Biochemist: A tryptophan sits in a proline-rich loop at the binding site of our target, a DUF4399 domain-containing protein from a Gemmatimonadota bacterium.

The target sequence is MVLGCGGGGDTQEADAGMAEEAAVPARVTITQPADGAVVDAGPVLFVMETEGLEIVEAGNMNPGTGHHHLVVNGDIDWALPVPNDPGVHYHMGLAQTEFTIEDLTPGEHRVISVVADGVHIPLDPPVADTITITVR

The starting 69-residue minibinder is QSPREAGKELAYRLKKRLEKRGRKLTLEDLKAYERIMHDYRDDYSEEFRKIFRYFIEELYEIYKRQQQQ

A model of the two together, with the target as the first chain:
């Protein structure tokens, strides 16, 4: 049985206190569909990925958390809650990271994925991504 | 923290966000929150529905105070 002897570094840097303050900035990306995608009529699956925050249910106000909303052909008032108008706004209040929109008409659609806090107010600074897709 | 206290804290945070942007809470905003609470009612725990109701109540009080200039 051979015992390995590790060690022999000239300098011993105990960096156990590593840069915990180098937090990843919060970010969301619509990974599907791709920006500029052309899709057939019918259900369209939207997939979001995040960094630097945790996706949780609506109603959770913990720092560093939020939940997804999708906005189709609409604008966001960044000071106010995201509305829930049919055909424009879609809400993932159970911590979903995917959502299927079934009612997109043929043509171009601008789609915003925005992360909001537990009372549906967009995070500050903003955490959002915008794509354009074309439904044939 | 009680549901009432949580709701008031949330309303205060929104008030501060609006003030920072030079904006006032409008009756239309309040109606939008009422609609949102109704539309999303099944997405919340019962405890959070209480918090959200108190939040809206406090927003109405903020709105009233704005009108008293």
């Amino acid at each position: 049985m051979v015992l390995g002897c590790g060690g022999g570094g000239d300098t011993q840097e105990a960096d156990a206190g590593m840069a915990e303050e180098a937090a990843v900035p919060a970010r969301v990306t619509i990974t599907q569909p791709a920006d500029g995608a052309v899709v057939d009529a019918g259900p369209v699956l939207f997939v979001m990925e995040t960094e630097g925050l945790e996706i949780v249910e609506a109603g959770n106000m913990n720092p560093g958390t939020g939940h997804h909303h999708l906005v189709v052909n609409g604008d966001i008032d960044w000071a106010l809650p995201v509305p829930n108008d049919p055909g424009v706004h879609y809400h993932m209040g159970l911590a979903q990271t995917e959502f299927t929109i079934e009612d997109l008409t043929p043509g171009e659609h601008r789609v915003i994925s925005v992360v909001a806090d537990g009372v549906h107010i967009p995070l500050d600074p903003p955490v959002a991504d915008t794509i354009t897709i074309t439904v044939r | 923290q009680s549901p009432r206290e949580a709701g008031k804290e949330l309303a205060y945070r929104l008030k501060k966000r609006l003030e920072k942007r030079g904006r006032k809470l409008t009756l239309e905003d309040l109606k939008a929150y009422e609609r949102i609470m109704h539309d999303y009612r099944d997405d919340y725990s019962e405890e959070f529905r209480k918090i959200f109701r108190y939040f809206i109540e406090e927003l109405y009080e903020i709105y009233k105070r704005q009108q008293q200039q």

Structural biologist: All structures and outcomes here are computed predictions, with no experimental check.

Biochemist: Is the binder's L14F/R23K/F48Y variant a weaker or stronger partner?

Structural biologist: Neither, by prediction. F14 adds the target's A79 and L80 to its I121 contact, and K23 keeps the salt bridge to target D77. Y48 stays against target G59 but trades V119 for M61. The start remains the parent sequence, which we build on until a variant beats it.

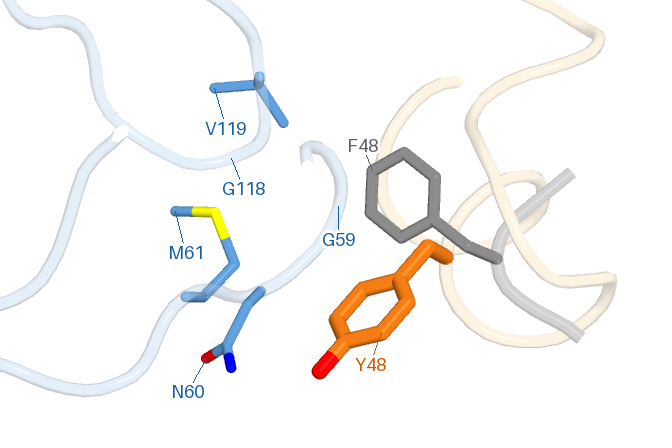
F48Y near target G59, M61 and V119, with the old side chain gray, the new one orange and target residues blue. Each close-up shows one of several predicted models, with close polar atoms joined by dashes; the text follows the consensus of the predictions, so the two can differ.

Biochemist: Does L10M/D39E leave binding better or worse?

Structural biologist: Modelled binding is about equal. In helix 1, residue 10 shifts from target M61 to V119, exchanging one hydrophobic partner for another, while E39 loosens the contact with target N84.

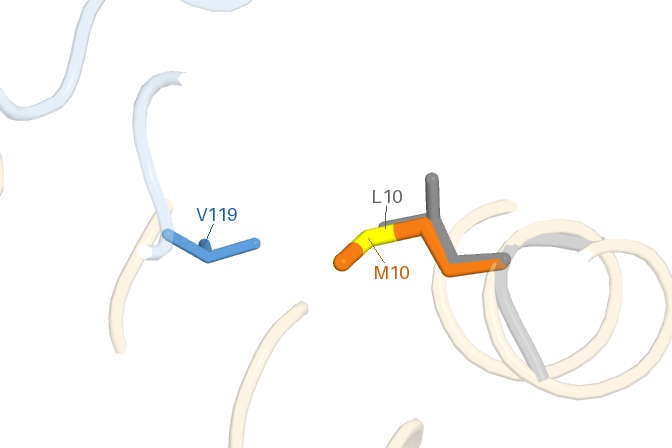
L10M beside target V119, with the old binder laid onto the new pose.

Biochemist: Could R17N/K31E boost affinity?

Structural biologist: No, predicted affinity stays level. R17 hydrogen-bonds to the target backbone at W78 and P122, whereas the shorter asparagine hardly reaches the surface. Residue 31 has no lasting contact either way. The contacts don't explain why losing those bonds is tolerated.

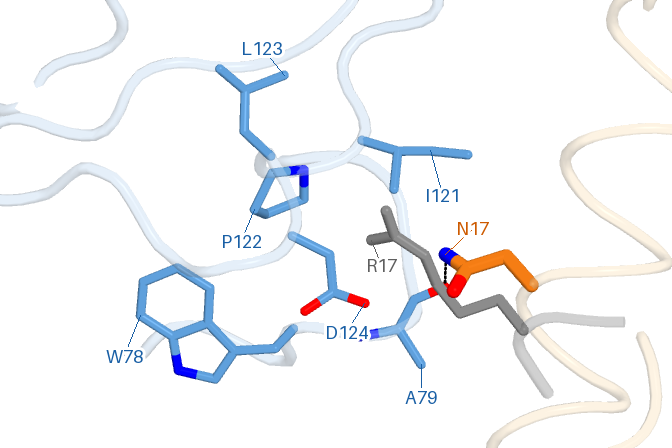
R17N with target W78, I121 and P122.

Biochemist: Is L18F/F48L predicted to be the better binder?

Structural biologist: Yes, far better, and it becomes the parent sequence. In helix 1, F18 rests against target A79, which leucine only grazed. In helix 3, L48 keeps the contacts with target G59 and V119. The binder's Y33 also gains a hydrogen bond to A79's backbone. The helices may seat more snugly, but neither substitution can take sole credit.

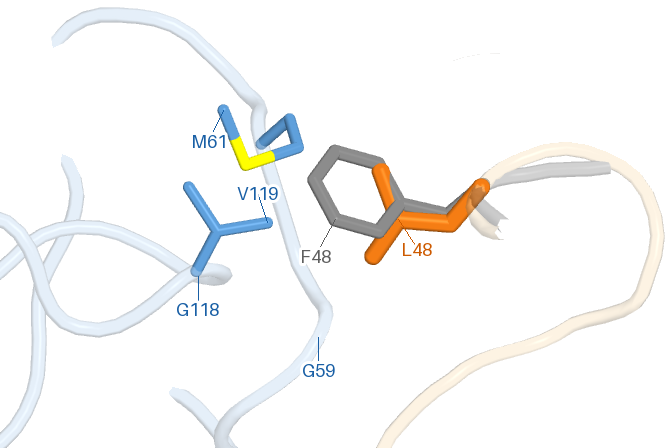
F48L near target G59 and V119, with the old binder laid onto the new pose.

Biochemist: Does Y33I/Y40N/D43R make a weaker or stronger partner?

Structural biologist: Much weaker, the prediction says. All three lie in helix 2. Isoleucine lacks Y33's hydroxyl and loses the bond to target A79. Y40 lies against target H69, N84, H91 and H120 and bonds to the backbone of V82 and P83; asparagine retains only H120. Residue 43 switches from target A58 and H120 to H91. Losing the tyrosines plausibly does the damage.

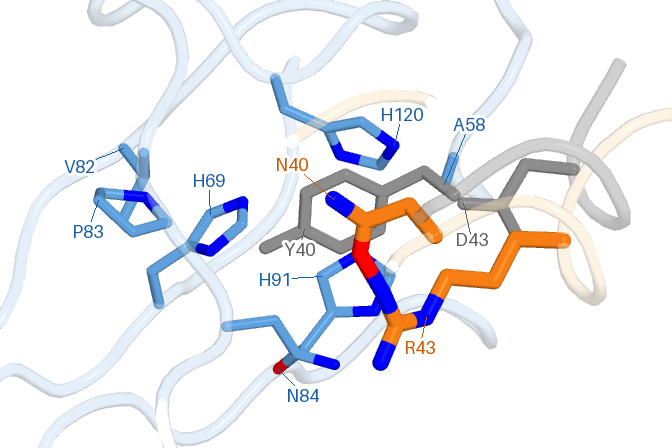
Y40N/D43R among target H69, N84, H91 and H120.

Biochemist: Tell me whether L14V/L30V/A32F binds better or worse than the parent sequence.

Structural biologist: Better, as modelled, so all three carry forward. F32 spreads over target L80, P81 and P83, where alanine only brushed L80. V14 draws back from target I121, and residue 30 makes no consistent contact. The added nonpolar packing could help, though this round doesn't isolate it.

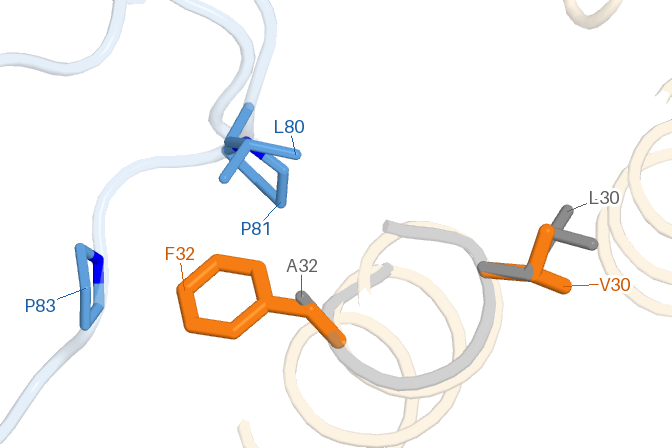
A32F/L30V with target L80, P81 and P83.

Biochemist: Could F32W/Y33M strengthen binding?

Structural biologist: No, predicted binding falls sharply. W32 covers the same target residues as phenylalanine. M33 still meets target L80 and P81 but loses I121 and the A79 hydrogen bond, which suggests that hydrophobicity alone can't replace this tyrosine.

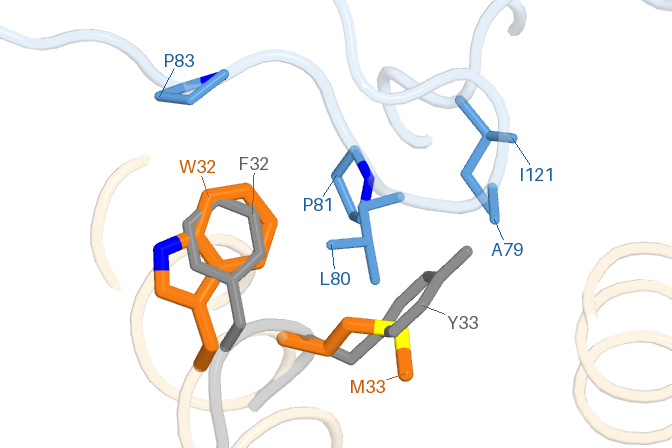
F32W/Y33M beside target A79, L80, P81 and I121.

Biochemist: Is F18K/R23A expected to be the better binder?

Structural biologist: No, it's predicted far worse. K18 brings a charge near nonpolar target A79 and loses L80. In the binder's loop, A23 gives up the salt bridge to target D77. Either change could be costly.

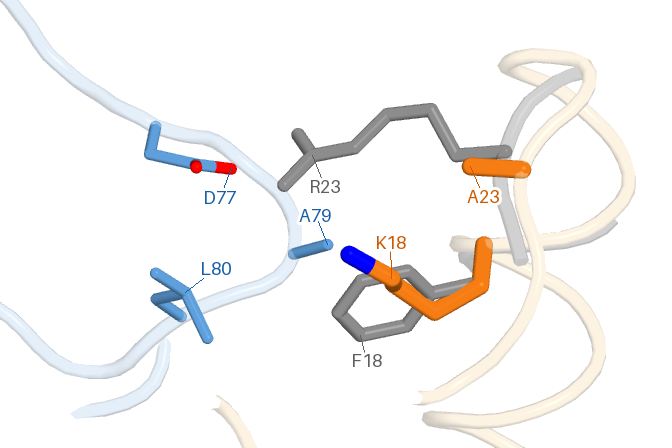
F18K/R23A with target D77, A79 and L80.

Biochemist: Is R17Q/F32A/H38Y a weaker or stronger partner?

Structural biologist: Apparently neither, in the predictions. Q17 replaces arginine's backbone bonds with a hydrogen bond to target D124. A32 lets go of target P81 and P83, and residue 38 stays off the interface. So F32 may matter less than its contacts suggest.

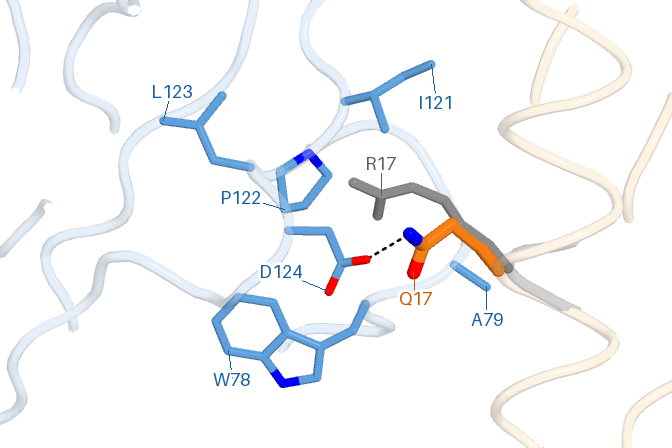
R17Q near target W78, P122 and D124.

Biochemist: Does F32A/D43S leave binding better or worse?

Structural biologist: Neither; computed binding looks about equal. A32 keeps only target L80, and S43 loses the contact with target A58 and the hydrogen bond to H120. Both the ring and the carboxylate seem dispensable here.

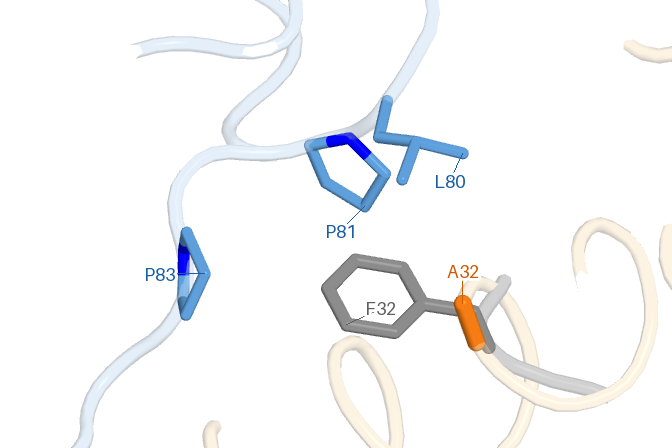
F32A beside target L80, P81 and P83.

Biochemist: Could F18A/R21L raise affinity?

Structural biologist: No, it's expected to stay level. A18 scarcely reaches target A79, but L21 now covers that residue while keeping arginine's contact with target W78. The leucine may make up for the missing ring.

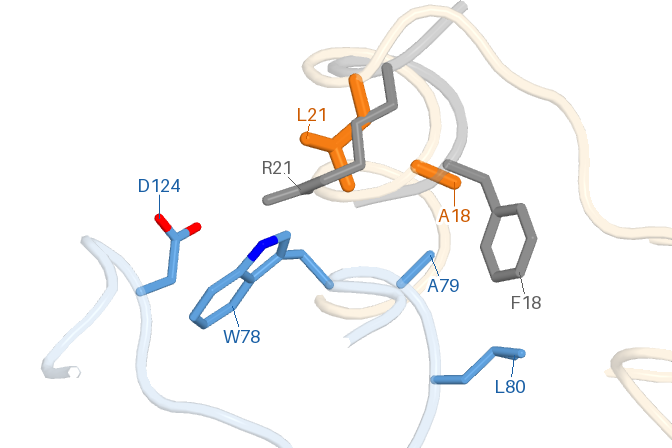
R21L/F18A with target W78, A79 and L80.

Biochemist: Is F18W/R23K predicted to bind better?

Structural biologist: No, far worse. W18 touches target A79 and L80 as phenylalanine does, but K23 fails to hold target D77. Lysine keeps that bridge in the first round, with no overall penalty, so its loss is a plausible cause, although tryptophan's bulk may contribute.

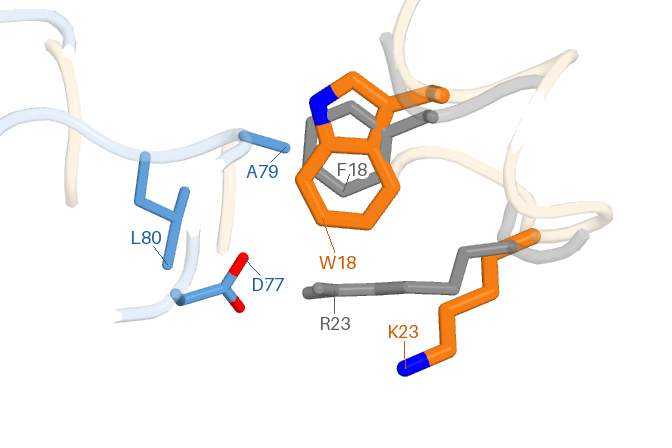
F18W/R23K near target D77, A79 and L80.

Biochemist: Does Y33I/L48F give a weaker or stronger partner?

Structural biologist: Weaker, by prediction. I33 again loses target I121 and the bond to A79. F48 adds target M61 to G59 and V119, yet that extra packing doesn't rescue the variant.

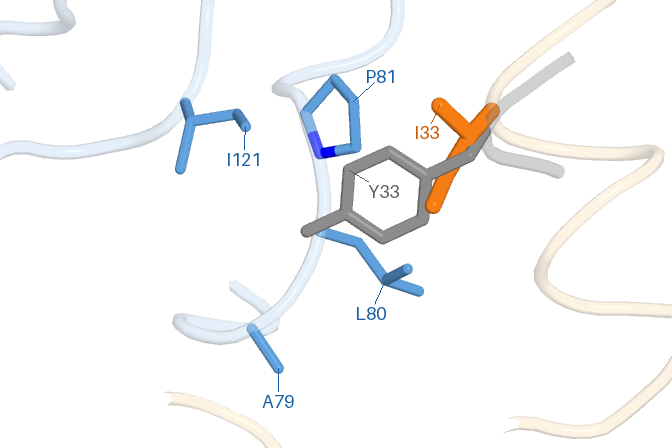
Y33I with target A79, L80, P81 and I121.

Biochemist: Tell me whether F32A/F52I binds better or worse.

Structural biologist: Better, as computed, and it becomes the parent sequence. A32 retains just target L80, while I52 in helix 3 meets target V119 as phenylalanine did. The binder's Y33, M37 and Y40 gain packing against target A79, P81 and P83, respectively. Since the earlier F32A variants come out level, I52 is the likelier contributor, perhaps by letting helix 2 settle closer.

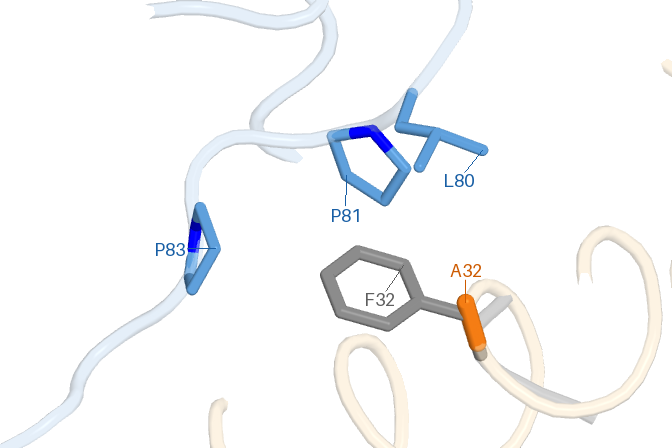
F32A near target L80, P81 and P83.

Biochemist: Could D29V/M37Y/Y40H boost binding?

Structural biologist: No, it's predicted to reduce it. V29 keeps the contact with target L80. Y37 gains a bond to the target's V119 backbone but leaves P81 and I121. The shorter H40 loses target H69 and the backbone bonds to V82 and P83, probably because it lacks the reach of tyrosine's hydroxyl.

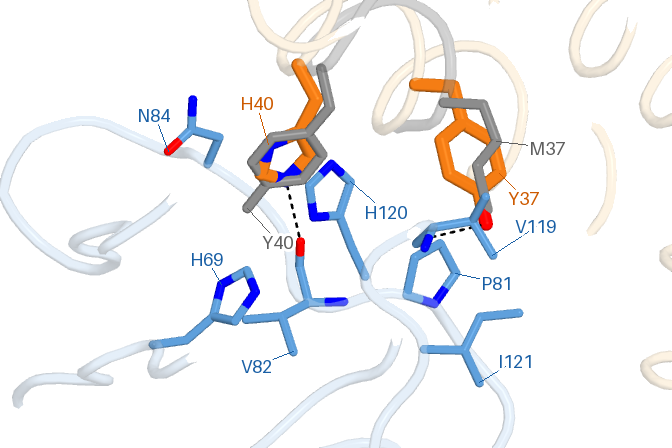
Y40H/M37Y among target H69, V82, V119 and H120.

Biochemist: Is P3A/D43S the better binder?

Structural biologist: No, it's predicted comparable. Residue 3, early in helix 1, doesn't engage the target in either form. S43 again gives up the hydrogen bond to target H120 at no evident cost.

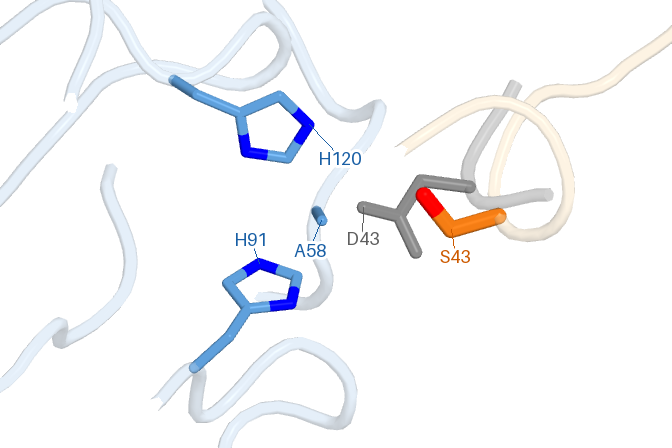
D43S beside target A58, H91 and H120.

Biochemist: Which design comes out best overall?

Structural biologist: The one carrying L14V/L18F/L30V/F48L/F52I, with residue 32 back to alanine. It's predicted to bind far better than the start, with a confidently modelled interface.

Its sequence is QSPREAGKELAYRVKKRFEKRGRKLTLEDVKAYERIMHDYRDDYSEELRKIIRYFIEELYEIYKRQQQQ

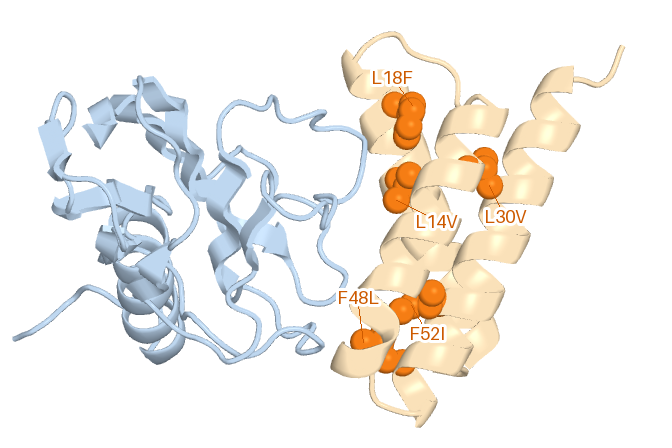
The final complex, with the target pale blue, the binder pale orange and side chains that differ from the start as orange spheres.

Biochemist: So what does this target want from a binder?

Structural biologist: The predictions favor tyrosines at binder positions 33 and 40, each combining ring packing with hydrogen bonding to the target's loop backbone. Y33 covers target A79 to P81 and I121, while Y40 lies among the target's histidines. Every variant replacing either fares worse, though always alongside other substitutions. They also favor R23's salt bridge to target D77.

Around these, they favor nonpolar cover for target A79 from binder position 18 or 21, and medium-sized aliphatic side chains, M37, L48 and I52, against target V119. Binder positions 17, 32 and 43 are more forgiving. Avoid removing the tyrosines or breaking the D77 bridge, and don't assume that a larger ring with more contacts improves predicted binding.